Designing a minibinder against a flavobacterial M15A peptidase domain

The target is a peptidase M15A C-terminal domain-containing protein from Flavobacteriia, and the sequence used may be just one domain of it.

Target sequence: MPKKYKYFSENDFAKSKIILVPCSIKDMRPSTLERLDEAREYAGIPFKVTCGARSLEHELSKGRDGTTSHLVDHDKEILCKAVDLKLSNSSKRMIALRALLRAGFSRIGVYSWGLHVDDDENKPQNVMWYGGY

Starting minibinder, 89 residues: QEVKGYRAKVDKNFELRVYRVTAGGAELISEKKSIYELVRLLAEHKDKDELEDFIELLQDTQEDHPNISDEAQEKAVEMIDFAHELLDQ

Computed backbone of the complex, before any changes:
């Protein structure tokens, strides 16, 4: 049976710009989406997903090695652990940041366009970076 | 020889290397050039999607190496910001 989330559905993930292969909510790791759903509840504001899963085919076509936290590779049972959220308003970024941390995300990238967030266990934990524009 | 393209690589310290790719191989061309000159070169020889791919490479590198020096972080931000400026032209 498909996993049901309070705030996220297929439409939130089907339209990433610059993707060779369209993505689906099924490409997202369920525990990551549960955590995101909880953060959305805490935040009380909409989260607009601008990037979710990237297929292994997409990553290889760009000369990459398939190590991104956005990776999906169903053959190896790897599901995407990351989202990029559009939050260009400074106050909304702060509201979302507090909610994401409360929900247990420990990897945050801060950009002027919004936030990158992931719960990838294989990368440095308890980090926040500033990424520029 | 006909240029087939340009290949950009960054390391964990955000040192940018740019290679000119031909049938004869890849030639490092980034020595003695500023990061602004190199990003401009990539922008002149890449379409809009390829420049966005370069920005994504930089962001993925930040994600993988969040505990870098202040100098490396400044380089990353400078390259991302400048690439966005060129993308918007």
């Amino acid at each position: 049976m498909p996993k049901k989330y309070k705030y996220f559905s297929e439409n939130d993930f089907a339209k990433s710009k610059i993707i060779l292969v369209p993505c689906s909510i099924k490409d997202m790791r369920p525990s990551t989406l549960e955590r995101l759903d909880e953060a959305r509840e805490y935040a009380g504001i909409p989260f607009k997903v601008t990037c979710g899963a990237r297929s292994l085919e997409h990553e290889l076509s760009k000369g990459r090695d398939g190590t991104t936290s956005h990776l999906v590779d169903h053959d190896k049972e790897i599901l995407c652990k990351a989202v990029d959220l559009k939050l260009s308003n400074s106050s909304k970024r702060m509201i979302a940041l507090r909610a994401l941390l409360r929900a247990g995300f420990s990897r945050i990238g801060v950009y002027s366009w919004g936030l990158h967030v992931d719960d990838d266990e294989n990368k440095p934990q308890n980090v926040m970076w500033y990424g520029g524009y | 020889q006909e240029v087939k393209g340009y290949r950009a690589k960054v390391d964990k310290n955000f040192e940018l290397r740019v290679y000119r790719v031909t049938a004869g191989g890849a030639e490092l061309i980034s020595e003695k050039k500023s990061i602004y000159e190199l990003v401009r070169l990539l922008a002149e020889h890449k379409d809009k999607d390829e420049l966005e791919d370069f920005i994504e490479l930089l962001q993925d590198t930040q994600e993988d190496h969040p505990n870098i020096s202040d100098e490396a972080q400044e380089k990353a931000v400078e390259m991302i910001d400048f690439a966005h400026e060129l993308l918007d032209q």

The target's site has a charged side, with Arg54, Glu59, Lys62 and Arg64, a middle around Asp84, Arg107, Tyr111 and His116, and a largely aromatic stretch from Trp129 to Tyr133. The binder lays its second helix across the charged side and the middle, and its third along the aromatic stretch. Every structure and outcome here reflects how a prediction model sees the interface, and none is a laboratory measurement. Each mutant is made from the running best and compared with it, beginning with the starting design.

1. What does E52D/E63D do to the starting design? It underperforms badly in silico, and the model cannot place it reliably. Binder Glu52 only grazes target Lys17, whereas Glu63 hydrogen-bonds to target His116 and rests against it and Trp129. Aspartate keeps the charge but is a carbon shorter, so lost reach at 63 is the likelier cause. The starting design stays.

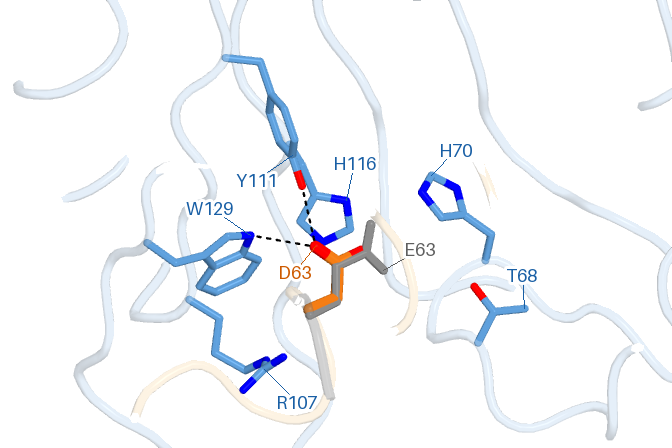
E63D near target His70, Arg107, His116 and Trp129, with the old side chain gray, the new one orange and target residues blue. In every panel, a dashed line is a polar contact in that particular model; the discussion ignores those that don't recur across predictions.

2. How does L38G/D49E fare? The modelled interface improves, and this becomes the running best. Binder position 38, in the first helix, has no lasting target contact as leucine or glycine. In the second helix, Asp49 has none either, but Glu49 forms a salt bridge with target Lys62. The longer acid plausibly closes the gap, though the two mutations are not tested apart.

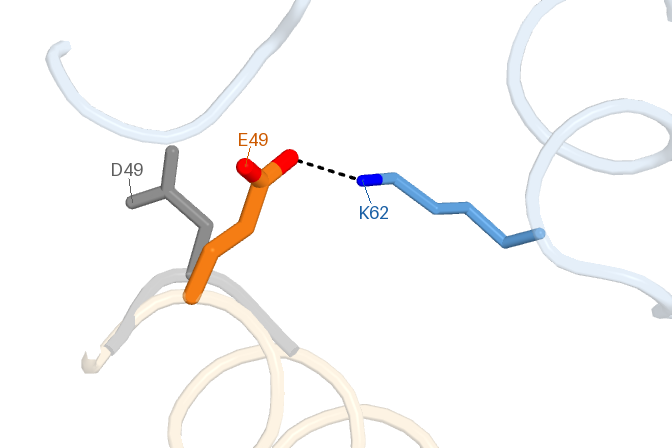
D49E beside target Lys62.

3. What comes of D53E/E63N/Q73I? This mutant is far less likely to bind, by the model, which finds no dependable arrangement. In the running best, Asp53 pairs with target Lys62, and Gln73 hydrogen-bonds to the backbone of target Tyr130. Isoleucine's side chain cannot make that bond, and asparagine at 63 gives up both length and charge. Any of these changes could contribute.

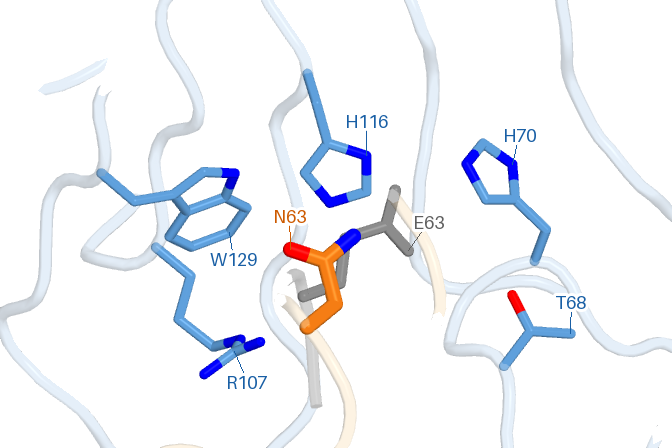
E63N laid onto the earlier design's pose, near target Arg107, His116 and Trp129.

4. Is there room for the aromatic rings of D53W/P66F? The modelled interaction gets much weaker, with no trustworthy binding geometry. Tryptophan removes the charge that binder Asp53 offers target Lys62. Pro66, in the loop after the second helix, nestles against target Pro124, Val127 and Trp129. Phenylalanine is also hydrophobic, but it may crowd that patch or loosen a turn that proline holds rigid.

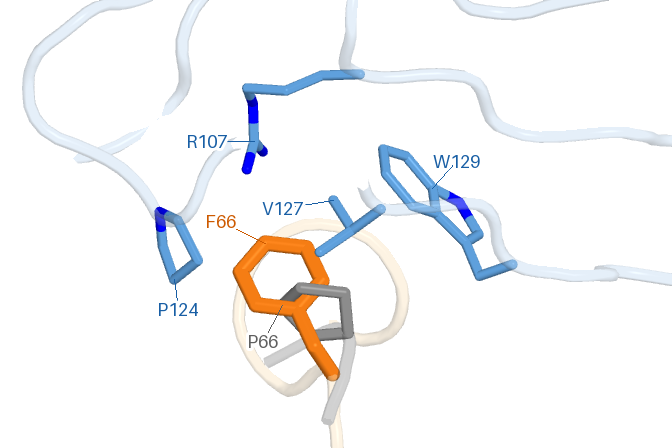
P66F among target Arg107, Pro124, Val127 and Trp129.

5. Where does E63Q/V77Y/H84L lead? The modelled interface deteriorates sharply, and its position becomes uncertain. Glutamine keeps the length of binder Glu63 but drops its charge. In the third helix, tyrosine adds bulk where Val77 meets target Tyr130 and Gly132, and leucine removes the polar ring of His84, which lies against target Tyr133 and bonds to its backbone. The blame cannot be divided.

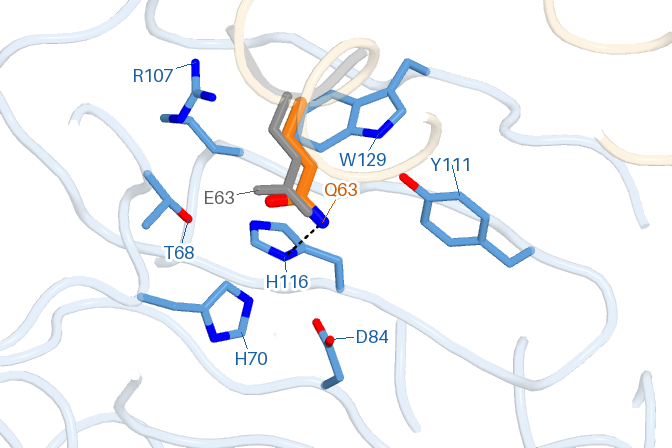
E63Q near target His70, Asp84, Arg107, His116 and Trp129.

6. What about L57F/V77W? It is predicted to bind more weakly. Binder residue 57 just brushes target Arg64 before and after. Trp77 still lies against target Tyr130 and adds a hydrogen bond to its backbone, but no longer packs against Gly132. Binder Gln73 loses its bond to the Tyr130 backbone while Gln62 gains one, so the large ring seems to rearrange contacts more than enrich them.

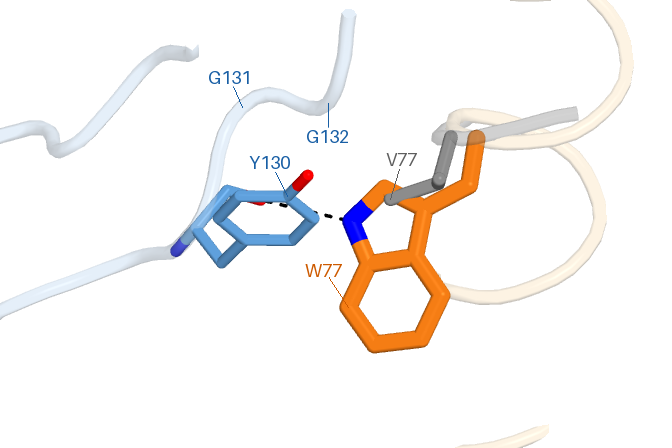
V77W beside target Tyr130, Gly131 and Gly132.

7. How does the third helix take I80M/D81I? The mutant outperforms the running best by a wide margin in silico and replaces it. Binder Ile80 lightly touches target Gly131 and Tyr133, and Met80 extends that touch to Tyr111 and Gly132. Ile81 gives up aspartate's hydrogen bond to the Tyr133 backbone and skims Gly132.

Elsewhere, binder Gln59 gains a hydrogen bond to target Asp84, Gln62 bonds to the Gly131 backbone as it leaves Trp129, and Asp88 bonds to Tyr133. Flexible methionine, the removal of a charge, or both may let the helices settle better.

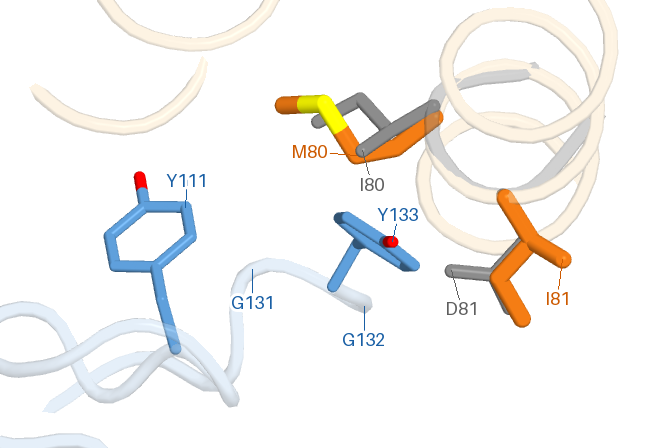
I80M/D81I near target Tyr111, Gly131, Gly132 and Tyr133.

8. What happens with E56V/E63D? The modelled interaction gets far weaker. Binder Val56 still lies against target Arg64 but loses glutamate's salt bridges to it and Arg54. Asp63 pairs with target Arg107 and Lys123, yet loses His116 and sits near the like charge of Asp118. Binder Asp60 and Asp64 gain hydrogen bonds to target Thr68 and Thr67, respectively. The new contacts apparently do not make up for those lost.

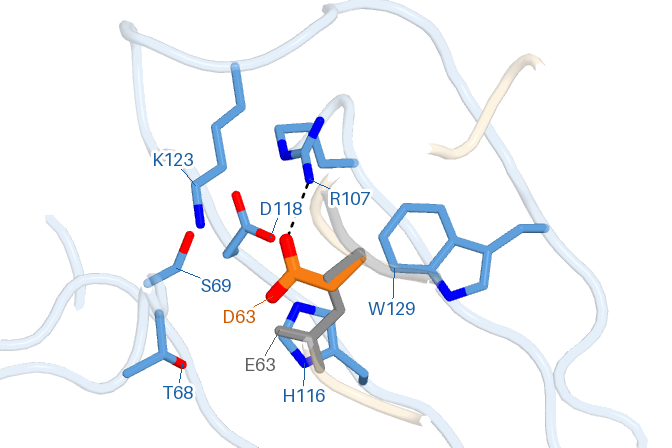
E63D among target Arg107, His116, Asp118, Lys123 and Trp129.

9. What does the model make of I35H/Q59P/Q73F? Binding looks much less likely, and no convincing complex emerges. Binder Ile35 has no stable target contact, but Gln59 bonds to target Asp84 and rests on Tyr111. Proline cannot donate that bond and tends to kink a helix. Phenylalanine at 73 also lacks the amide that reaches the backbone of target Tyr130.

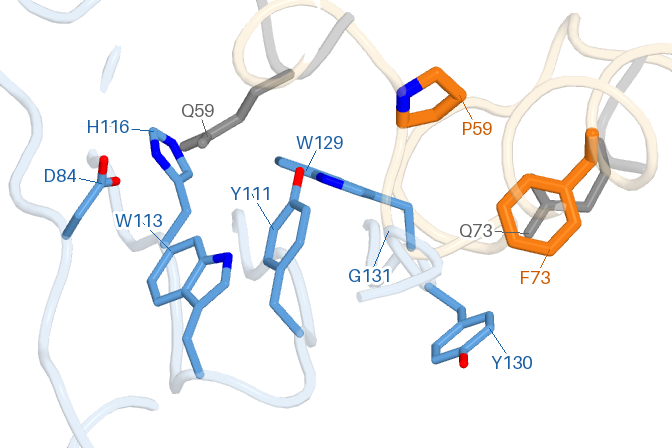
Q59P/Q73F laid onto the earlier design's pose, near target Asp84, Tyr111, Trp129 and Tyr130.

10. And D53Y/E63I? It underperforms heavily in silico, leaving the model unsure where the binder sits. Two acids of the second helix go at once. Tyrosine cannot form Asp53's salt bridge with target Lys62, and isoleucine has no polar tip for target His116. Both losses plausibly matter.

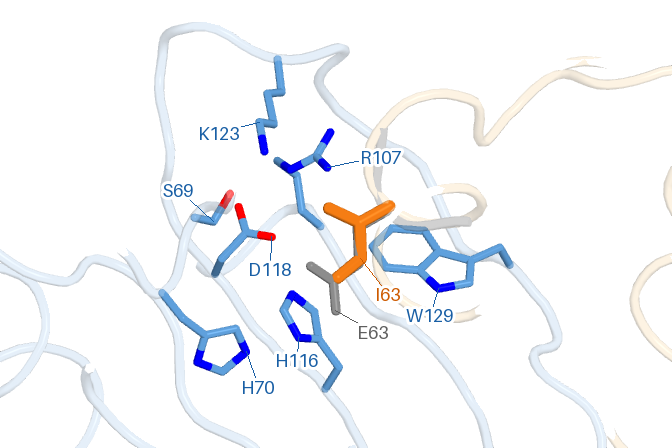
E63I near target His70, Arg107, His116 and Trp129.

11. What follows from E63K/V77E? The mutant is predicted to bind much more weakly. Binder Lys63 keeps contact with target His116 and Trp129 and adds a hydrogen bond to His70, but brings its positive charge near Arg54. Glu77 puts an acid against target Tyr130. Binder Gln59 trades target Asp84 for the Tyr133 backbone, and Asp88 loses its bond to Tyr133. Reaching His116 does not seem sufficient, although Glu77 may share the blame.

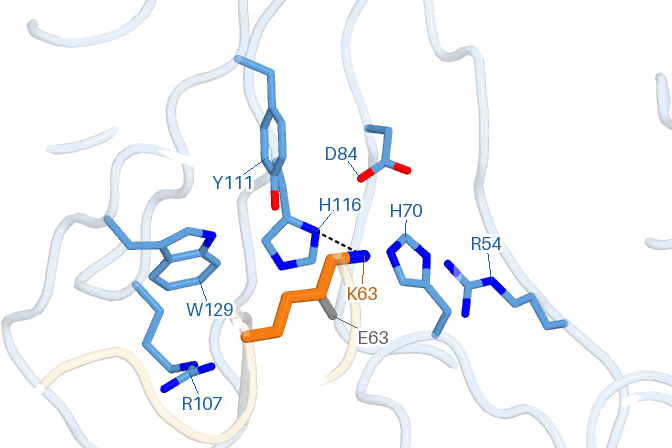
E63K among target Arg54, His70, Asp84, His116 and Trp129.

12. How does the second helix respond to Q59P/Q62N? The modelled interface deteriorates severely, with no reliable placement. Proline again removes the amide that meets target Asp84 and may bend the helix. Binder Gln62 bonds to both target Tyr111 and the Gly131 backbone, a span that the shorter asparagine may not manage.

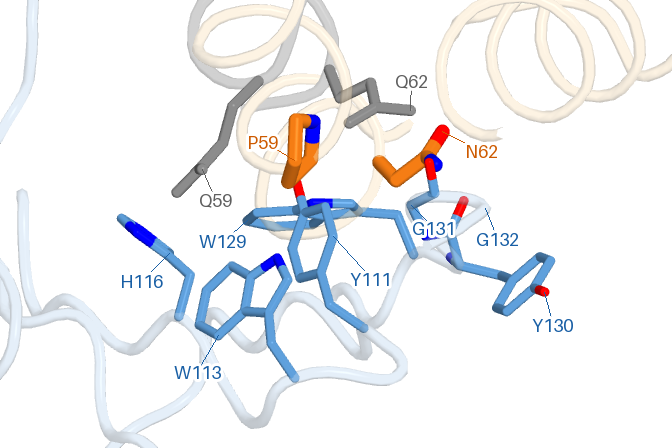
Q59P/Q62N laid onto the earlier design's pose, near target Tyr111, Trp113, Trp129 and Gly131.

13. What is the effect of A26E/Y36R/I81N? This mutant is more likely to bind, by the model, and takes over as the running best. Binder positions 26 and 36 have no persistent target contact before or after. Asn81 restores the hydrogen bond to the backbone of target Tyr133, now without a charge. Binder Met80 settles against target Gly132 and Glu56 bonds to target His58, while Asp88 lets go of Tyr133. The neutral amide is the natural explanation, but it is not isolated.

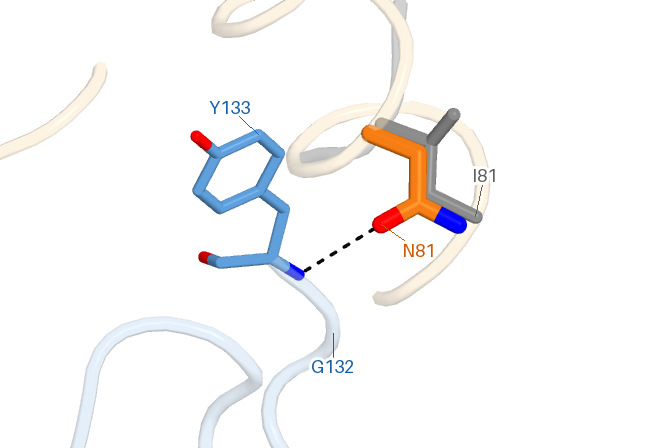
I81N beside target Gly132 and Tyr133.

14. Does S34D/F54L change anything? The modelled interaction gets weaker. Neither binder position holds a target contact in either form, and binder Arg7 actually gains contacts with target Ser61, Lys62 and Gly63. The contacts do not explain the decline, though a smaller side chain at 54 might alter how the second helix is supported.

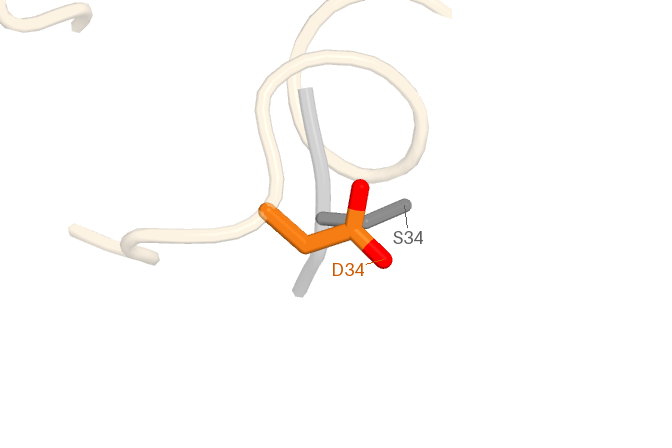
S34D, with no target residue close enough to draw.

15. What if the combination is S34D/K46A/F54L? It too underperforms the running best in silico. None of these binder residues steadily touches the target, yet Glu56 loses its bond to target His58 and Gln59 its bond to target Asp84. Binder Gln62 moves from the Gly131 backbone toward Trp129 and Tyr130, and Gln73 packs against Tyr130. Any effect is presumably relayed through the binder's fold.

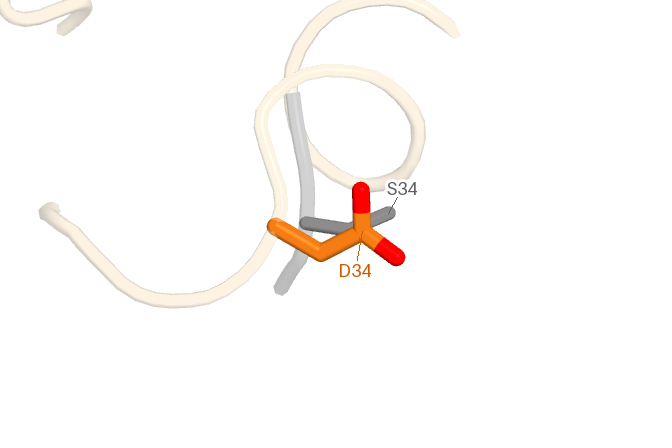
S34D in the triple mutant, with no target residue near enough to show.

16. How about E31D/I35H/L42F? The prediction is for much weaker binding. These binder positions, in and before the first helix, also lack stable target contacts. The interface shifts as in the previous mutant, so those shifts alone do not explain the larger drop. Polar histidine at 35 or bulky phenylalanine at 42 may disturb the binder's own packing.

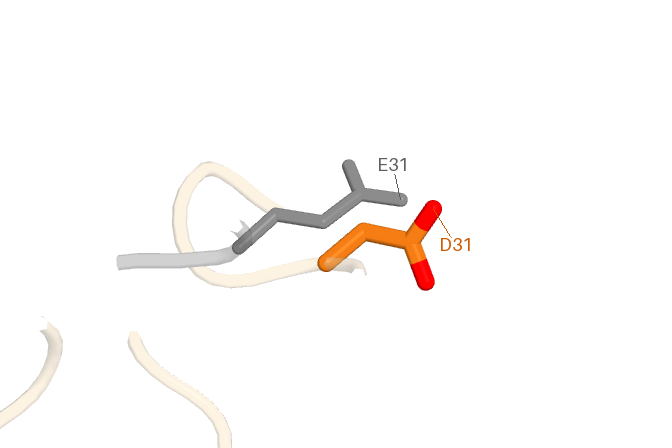
E31D, with no target residue within drawing range.

17. What results from D53E/N81D? The modelled interface deteriorates. Binder Glu53 keeps the salt bridge with target Lys62, but its backbone no longer bonds to target Arg64. Asp81 bonds to the Tyr133 backbone just as asparagine does. A cost for negative charge at 81 would fit mutants 7 and 13, although the lost Arg64 bond could equally be responsible.

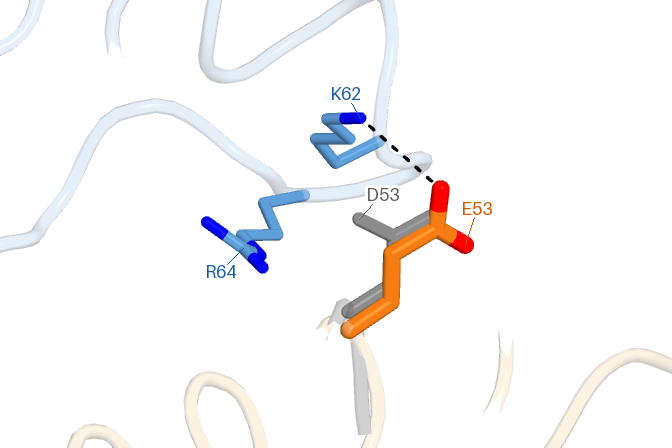
D53E beside target Lys62 and Arg64.

18. Where does E56D/H84R leave the design? It is less likely to bind, by the model. Binder Arg84 preserves histidine's contacts with target Tyr133. Asp56, however, only grazes target Arg64, losing the salt bridges to Arg54 and Arg64 and the hydrogen bond to His58. The backbone of binder Asp53 also loses Arg64. The right charge on too short a side chain seems the main problem.

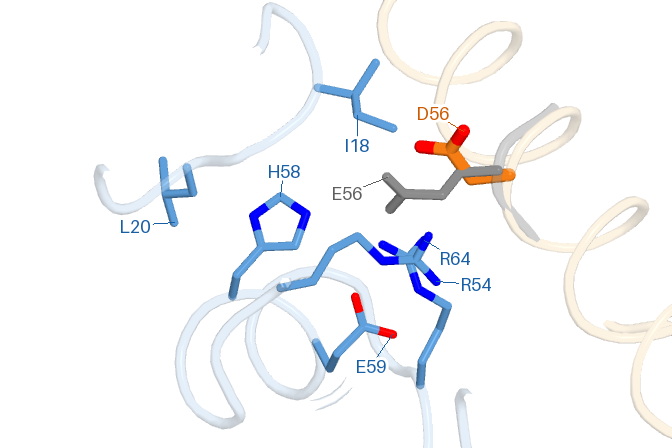
E56D near target Arg54, His58, Glu59 and Arg64.

19. What does E52Q/Q59I/V77W bring? The modelled interaction gets far weaker. Binder position 52 has no lasting target contact either way. Ile59 still lies against target Tyr111 and Trp113 but cannot bond to Asp84, and Trp77 again bonds to the Tyr130 backbone. Binder Gln62 loses its bonds to target Tyr111 and Gly131 while moving onto Trp129, and Glu56 loses target His58. Hydrophobic packing appears a poor substitute for this polar network.

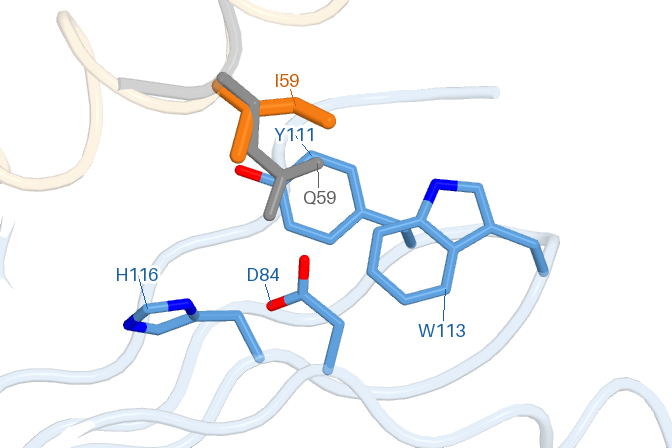
Q59I among target Asp84, Tyr111, Trp113 and His116.

The overall best is mutant 13, which carries A26E/Y36R/L38G/D49E/I80M/D81N relative to the start. It far outperforms the starting design in silico, and the model is confident of its interface.

Final sequence: QEVKGYRAKVDKNFELRVYRVTAGGEELISEKKSIREGVRLLAEHKDKEELEDFIELLQDTQEDHPNISDEAQEKAVEMMNFAHELLDQ

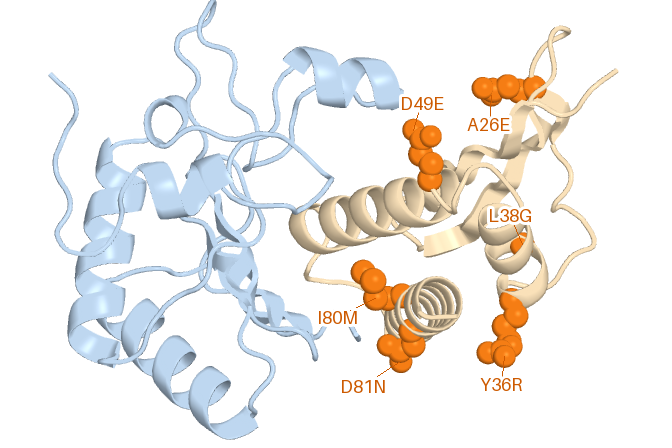
The final complex, with the target pale blue, the binder pale orange and side chains that differ from the start as orange spheres.

What does this target want from a binder? On its charged side, the predictions favor acids of the right length: binder Glu49 and Asp53 for target Lys62, Glu56 for Arg54 and Arg64, and Asp60 for Arg54. In the middle they favor glutamines at binder positions 59 and 62, bonding to target Asp84, Tyr111 and Gly131, and Glu63 against His116 and Trp129, with Asp64 beside Lys123. Every mutant that replaces Glu63 does far worse in silico, though each carries other mutations too.

Along the aromatic stretch, the predictions favor compact hydrophobic residues at binder Pro66 and Val77, flexible Met80 against target Gly132 and Tyr133, and polar partners for the target's backbone in Gln73, Asn81 and His84. They argue against shortening the acids at 56 and 63, proline within the second helix, large rings at 53, 66 or 77, and possibly a negative charge at 81. Binder residues away from the target, such as Ile35, Leu42 and Phe54, also deserve care, since the modelled interface can suffer without any contacting residue being changed.